An arginine flanked by leucines was the most distinctive residue of this site on the large ribosomal subunit protein uL10 from Finegoldia magna, placing a positive charge beside a long hydrophobic surface. A 69-residue minibinder covered that surface with its first two helices.

Target sequence: MKEHVLNQKKAVVEEIKGHINDAKSMVIVDYRGLDVSEATELREKFRNENVLFKVYKNTMMNFAFKELGFEGFLDYLSGPNAVAFSMDDPIAAARIAKEFAADHENLEIKAGYLGDKFLDVEGVKKIASIPSREVLLTKMLGSFKAPVSKFVYLADAIAKSKAEGSEETESNETTETVEE

Starting binder: DEEEFLEPFMIFLLILMKDLIEEGELSEELVKGFEETFEEVRELMEDKELYEKYYNKFEELKEEYEANQ

Here is the predicted structure of the unmutated complex.
């Protein structure tokens, strides 16, 4: 009876589909060049932010992605792949992967998804610069005045450069004074 | 170029808003903040049809929030 093998493959495909449905975002990386110490560090960073980091056979990922309509990933599933699933913070996987890759040349970002939107490598790098949930909530409640155009500028600048000097906004805007 | 950031940014906003609804932490003040943030995106985004796609999803989430009050 070969039904046992078929059931195992179905179970893996259903597991992947479950992760895709639960995740807020996903990032595909090539992890082949990482040594044991680097891989352990990366997994700890992901674990600390509830990012699920998994290696699956490409054929099983192909089935899961196709069944859920995520066909943009199929061209990016050649060779060994790991997938980082952000379960809480939608940008955590992208941010961690980008920050880790900046210090560890052997980690390569290949592609990603935010919700159901496919992102190429540059897109993943840009979303890694989206402000945290807390920063955005602070802005929305009026306690923080950063306009969206500043986020666009910073995301584009970071994606193009290797973090040349970090110059946070250093100048105050004009202070209003009452002269009465 | 800026649209490569703005579309995912709107998707992120929608995910955040949905999470806040599920957590019971969305408020009328935050809904106003989300709406103002979407208006800022509208002013920057050239593809108005794409903007409206995500703005309509924002309106759906607003209705979901109001139905649960």
């Amino acid at each position: 009876m070969k039904e046992h093998v078929l059931n195992q493959k179905k179970a893996v495909v259903e597991e992947i589909k479950g992760h895709i449905n639960d995740a807020k975002s996903m990032v595909i990386v090539d992890y082949r060049g990482l040594d044991v110490s680097e891989a352990t560090e990366l997994r700890e960073k992901f674990r600390n932010e509830n990012v699920l980091f998994k290696v699956y056979k490409n054929t099983m990922m192909n089935f899961a992605f196709k069944e859920l309509g995520f066909e943009g990933f199929l061209d990016y599933l050649s060779g060994p792949n790991a997938v980082a699933f952000s379960m809480d913070d939608p940008i955590a996987a992208a941010r961690i992967a980008k920050e880790f890759a900046a210090d560890h040349e052997n980690l390569e970002i290949k592609a990603g998804y935010l919700g159901d939107k496919f992102l190429d490598v540059e897109g993943v790098k840009k979303i890694a610069s989206i402000p945290s949930r807390e920063v955005l909530l602070t802005k929305m409640l009026g306690s923080f005045k950063a306009p969206v155009s500043k986020f666009v500028y910073l995301a584009d600048a970071i994606a193009k450069s290797k973090a040349e000097g970090s110059e946070e906004t250093e100048s105050n805007e004009t202070t209003e004074t009452v002269e009465e | 170029d800026e649209e490569e950031f703005l579309e995912p940014f709107m998707i992120f906003l929608l995910i955040l808003m949905k999470d806040l609804i599920e957590e019971g932490e969305l408020s009328e003040e935050l809904v106003k903040g989300f709406e103002e943030t979407f208006e800022e995106v509208r002013e920057l985004m050239e593809d108005k049809e794409l903007y409206e796609k995500y703005y309509n999803k924002f309106e759906e989430l607003k209705e979901e929030y109001e139905a649960n009050q």

All structures and outcomes here were computed by prediction, and none was measured. Below, residues numbered above 69 belong to the target, as does Lys24; all others belong to the binder.

At the start, helix 1 laid Phe5, Phe9 and Phe12 around the target's Ile130, while Glu23 and the loop residue Glu25 paired with that arginine, Arg133. Helix 2 covered Met140, Leu141 and Val148.

The first variant put lysine in place of Leu6, glutamate in place of Asp19 and leucine in place of Glu40, and was predicted to diminish binding. Glu19 added a salt bridge to Arg133, but position 6 left Val152, and position 40 lost its salt bridge to Lys139 and its hydrogen bond to the Val148 backbone. The binder shifted, and these losses probably outweighed the gain.

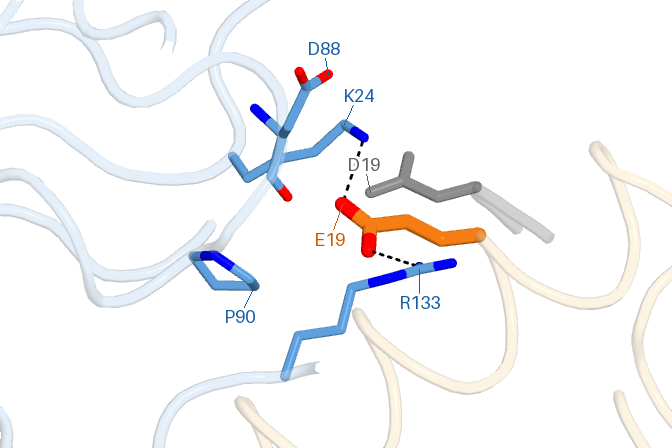
Glutamate (orange) in place of Asp19 (gray), with the target's Lys24 and Arg133 (blue). The close-ups each come from a single predicted structure, whose polar contacts are dashed; the text counts only contacts that most of the models share.

Isoleucine in place of Leu6, lysine in place of Leu16 and asparagine in place of Asp19 were predicted to diminish binding greatly. The binder could not be placed reliably, so its new contacts were unknown. Plausibly, Lys16 was repelled by Arg133, where leucine had rested, while neutral Asn19 could not keep the salt bridge to Lys24.

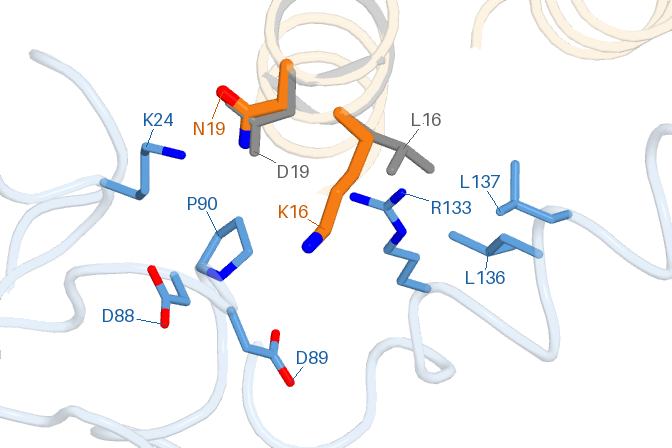
Lysine in place of Leu16 and asparagine in place of Asp19, overlaid on the earlier pose near Lys24 and Arg133.

With arginine in place of Asp19, tyrosine in place of Val41 and phenylalanine in place of Leu44, predicted binding diminished sharply. Arg19 paired with Asp88 but brought its positive charge close to Arg133. On helix 2, Tyr41 reached Ser149, whereas Phe44 lost leucine's hold on Val148 and Ser149. The starting design remained the running best.

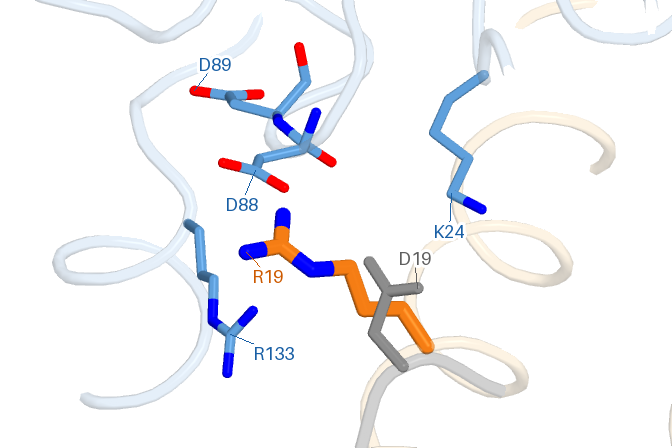
Arginine in place of Asp19, near the target's Lys24, Asp88 and Arg133.

Tyrosine in place of Phe5, alanine in place of Phe12 and asparagine in place of Gly33 were predicted to boost binding. Tyr5 stayed against Ile130 and Val152, and Asn33 gave helix 2 a hydrogen bond to the Met140 backbone. Ala12 surrendered most of phenylalanine's packing, but Pro8 now met Ile130 and Leu13 met Met140, so less bulk may have let helix 1 settle. No substitution could be credited alone, and all three entered the running best.

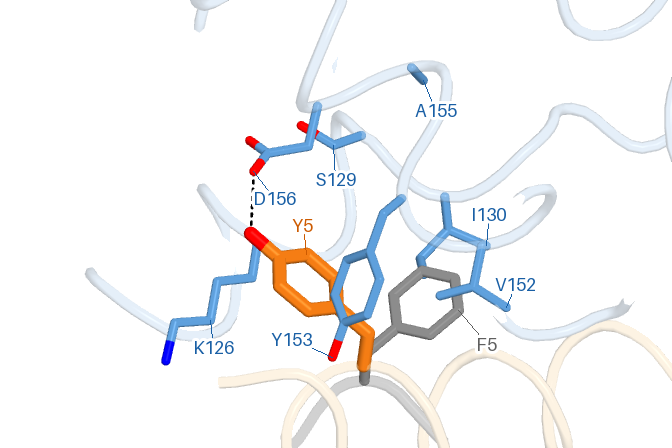
Tyrosine in place of Phe5, beside the target's Lys126, Ile130 and Val152.

Tryptophan in place of Phe34 and tyrosine in place of Leu44 left predicted binding about the same and were not kept. Trp34 lay against Met140 as phenylalanine had, and Tyr44 retained Ser149 but not Val148. The extra bulk on helix 2 apparently offered little.

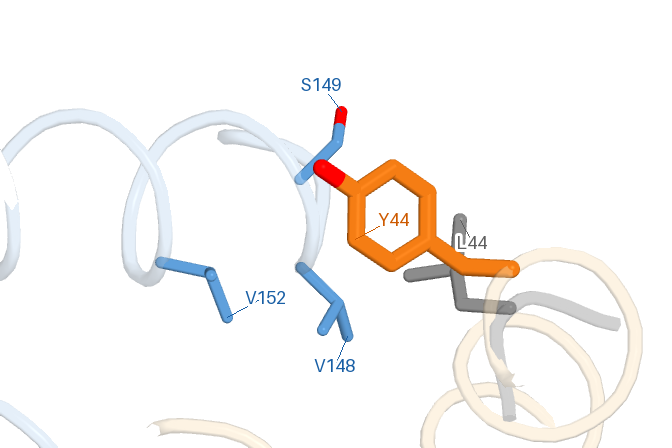
Tyrosine in place of Leu44, near the target's Val148 and Ser149.

A variant with methionine in place of Ala12, glycine in place of Asn33 and arginine in place of Thr37 was predicted to diminish binding greatly. Met12 reached Pro90, Ile91, Ser132 and Leu136, yet Tyr5 and Pro8 lost contacts, as though bulk had displaced the helix. Gly33 gave up the hydrogen bond to Met140, and position 37 moved from Met140 to Val148.

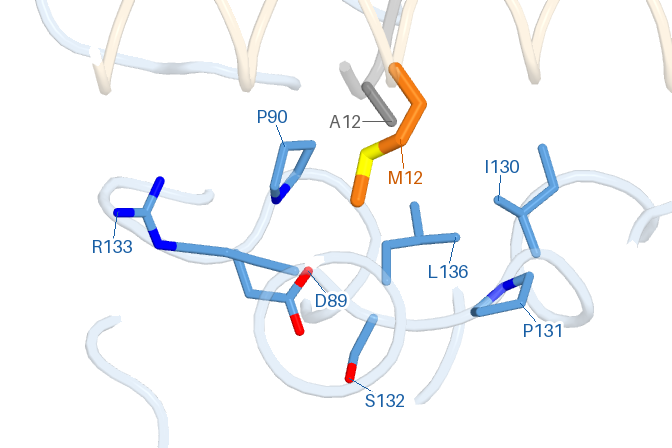
Methionine in place of Ala12, among the target's Pro90, Ser132 and Leu136.

Valine in place of Pro8, alanine in place of Ile11 and methionine in place of Thr37 also diminished predicted binding steeply. Val8 merely kept proline's partners, and Met37 added Lys139. The short Ala11 no longer reached Lys117, and Tyr5, Phe9 and Leu13 each lost packing, which may together explain the decline.

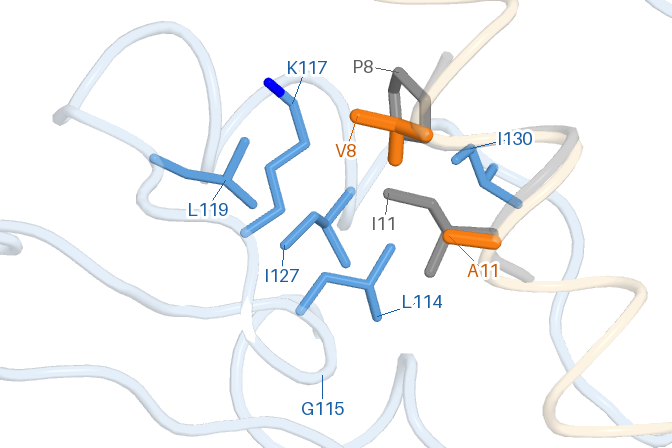
Valine in place of Pro8 and alanine in place of Ile11, near the target's Leu114, Lys117 and Ile130.

Leucine in place of Pro8, made alone, was predicted to boost binding. It kept Ile130 and exchanged Ile127 for Leu114, Leu119 and Lys126, while Tyr5 gained a hydrogen bond to the Ser129 backbone. The longer side chain probably filled this hydrophobic hollow better, and leucine also has the backbone NH that proline lacks for helical hydrogen bonding. This became the running best.

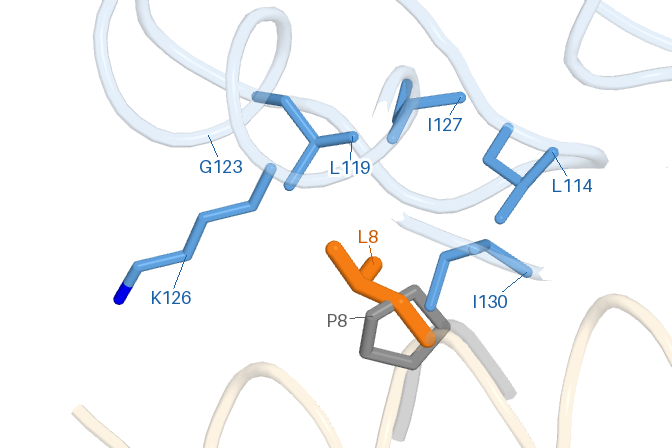
Leucine in place of Pro8, among the target's Leu114, Leu119, Lys126 and Ile130.

Tyrosine in place of Phe9, together with arginine in place of Lys57, made no appreciable difference to predicted binding. Tyr9 met the same Pro131, Leu136, Val148 and Phe151. On helix 3, Arg57 formed a salt bridge with Asp116, while elsewhere Thr37 left Lys139. Neither substitution was retained.

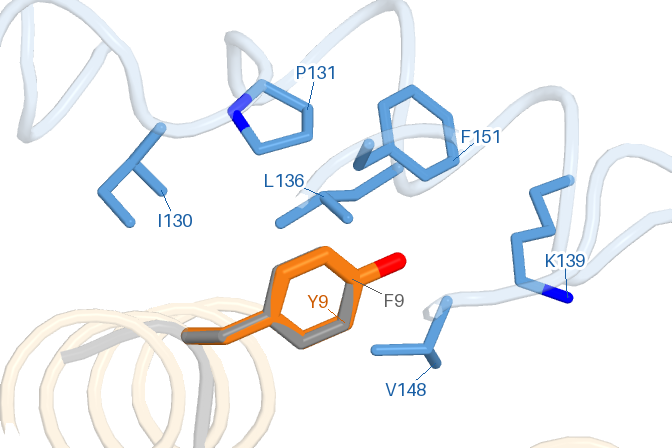
Tyrosine in place of Phe9, among the target's Pro131, Leu136, Val148 and Phe151.

Methionine in place of Glu7 and serine in place of Phe34 were predicted to diminish binding. Met7 still touched Lys117 but had no charge for a salt bridge, and the small, polar Ser34 only grazed Met140. Either loss could have been responsible.

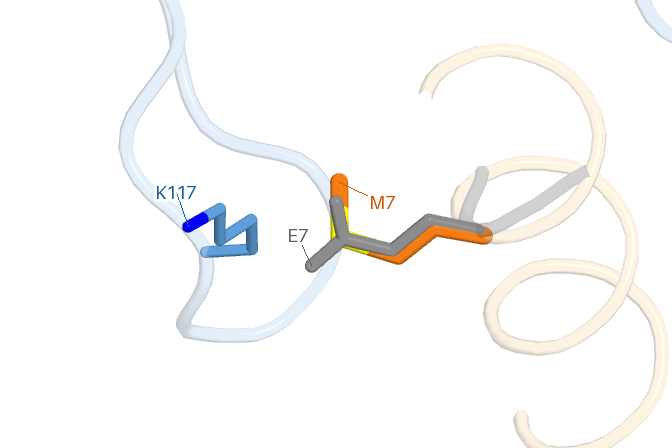
Methionine in place of Glu7, beside the target's Lys117.

With lysine in place of Glu36 and arginine in place of Lys57, predicted binding held level and the running best stood. Position 36 had no lasting target contact with either charge. Arg57 again paired with Asp116, perhaps to little effect because water competes for peripheral salt bridges.

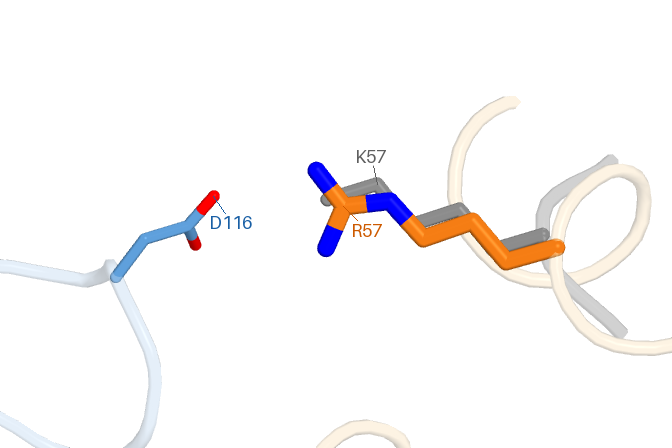
Arginine in place of Lys57, beside the target's Asp116.

Tyrosine in place of Phe9, now alone, left predicted binding essentially unchanged and was not adopted. The ring kept its partners, and Thr37 again left Lys139. This hydrophobic patch seemed to tolerate a hydroxyl without rewarding it.

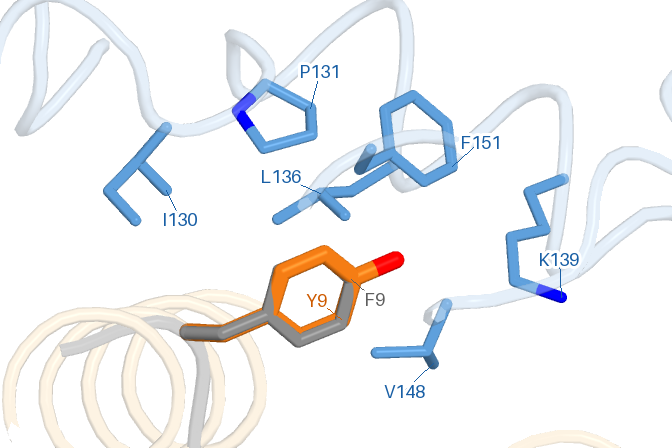
Tyrosine in place of Phe9, with the target's Leu136, Lys139 and Phe151.

Valine in place of Leu8 and tyrosine in place of Asp19 were predicted to diminish binding severely. The shorter Val8 lost Leu119 and Lys126. Tyr19 gave up the salt bridges that aspartate by then made with Lys24 and Arg133, and Glu23 also parted from Arg133, so both packing and charge pairing probably suffered.

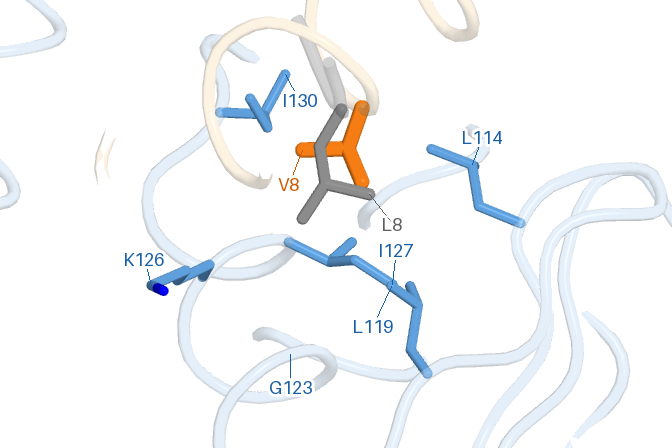
Valine in place of Leu8, near the target's Leu114, Leu119 and Ile130.

Phenylalanine in place of Glu29 and methionine in place of Leu30 boosted predicted binding, and both joined the running best. Glu29 had made no stable contact, whereas Phe29 lay against Gly142, where the lack of a side chain can let a ring approach the backbone. Met30 kept leucine's partners, Met140 and Leu141. The added contact on helix 2 was a plausible cause, although neither substitution was tested alone.

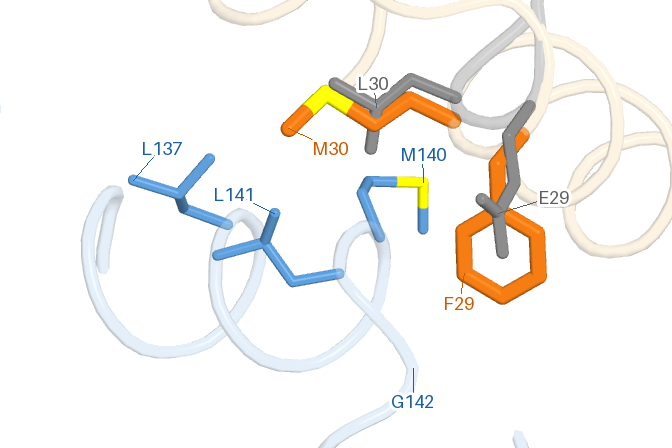
Phenylalanine in place of Glu29 and methionine in place of Leu30, near the target's Met140, Leu141 and Gly142.

Arginine in place of Ala12, valine in place of Ile15 and phenylalanine in place of Leu16 were predicted to diminish binding greatly. Arg12 brought bulk and charge among the nonpolar Pro90, Ile130 and Leu136, probably a poor match. Val15 lost Leu114, and although Phe16 kept leucine's partners, Asp19 separated from Arg133 and Leu20 from Leu137.

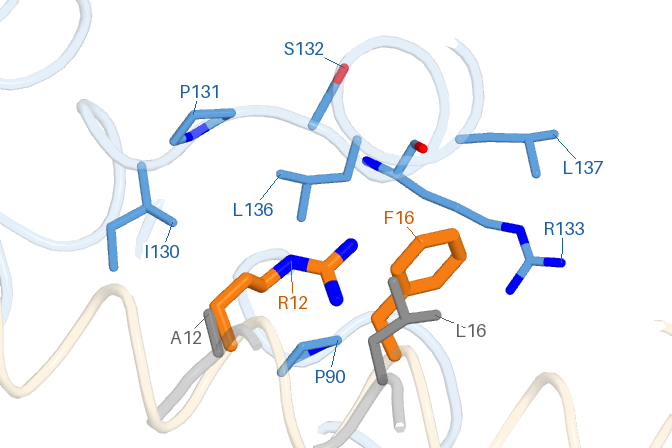
Arginine in place of Ala12 and phenylalanine in place of Leu16, near the target's Pro90, Arg133 and Leu136.

Glutamate in place of Lys57 scarcely altered predicted binding and was not kept. Lysine had only brushed Asp116 and glutamate found no steady partner, suggesting again that this position mattered little.

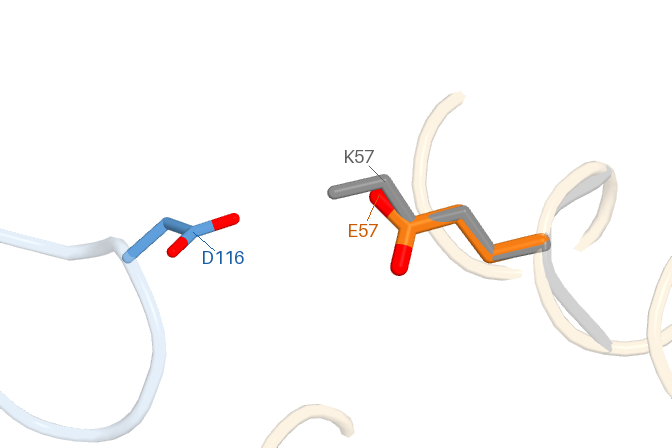
Glutamate in place of Lys57, near the target's Asp116.

Glutamine in place of Glu40 was likewise predicted to leave binding about the same, and the running best stood. The amide preserved the packing against Pro147 and Val148 and the hydrogen bond to the Val148 backbone, so the charge appeared dispensable.

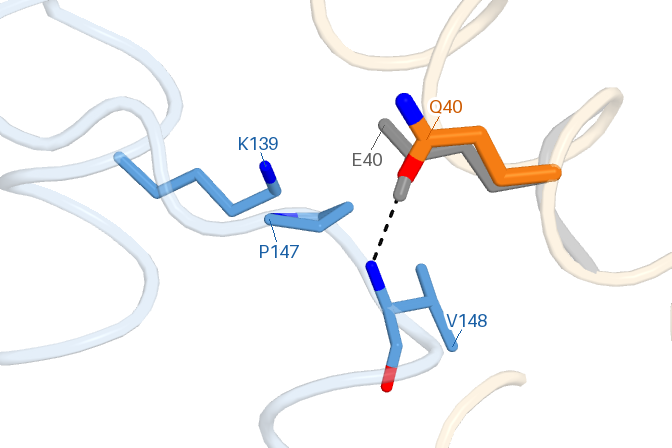
Glutamine in place of Glu40, beside the target's Pro147 and Val148.

The best design overall carried Tyr5, Leu8, Ala12, Phe29, Met30 and Asn33, which together were predicted to boost binding greatly over the start.

Final binder: DEEEYLELFMIALLILMKDLIEEGELSEFMVKNFEETFEEVRELMEDKELYEKYYNKFEELKEEYEANQ

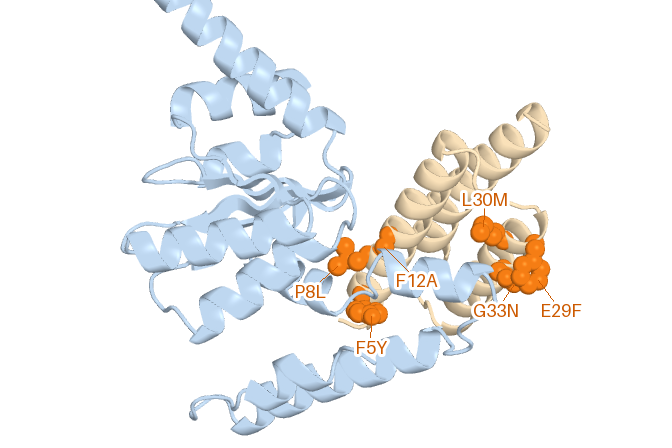
The final complex, with the target pale blue, the binder pale orange and the side chains that differ from the start as orange spheres.

The predictions favored a hydrophobic face on helix 1, with aromatic rings at positions 5 and 9, aliphatic side chains at 11, 15 and 16, and a small residue at 12. Leucine at 8, reaching Leu114 and Leu119, was the only gain traced to a single substitution. Acids bordered this face, with Glu7 meeting Lys117, Asp19 meeting Lys24 and Arg133, and Glu23 meeting Arg133. On helix 2, the favored design set large hydrophobic side chains at 29, 30 and 34 over Met140 to Gly142, and polar ones at 33 and 40 to hydrogen-bond with the target backbone.

The predictions disfavored replacing Asp19, putting positive charge near Arg133, restoring bulk at 12, and shrinking positions 8, 11 or 34, although each of these warnings came from combined substitutions. Changing the charge at 36 or 57 brought no predicted benefit.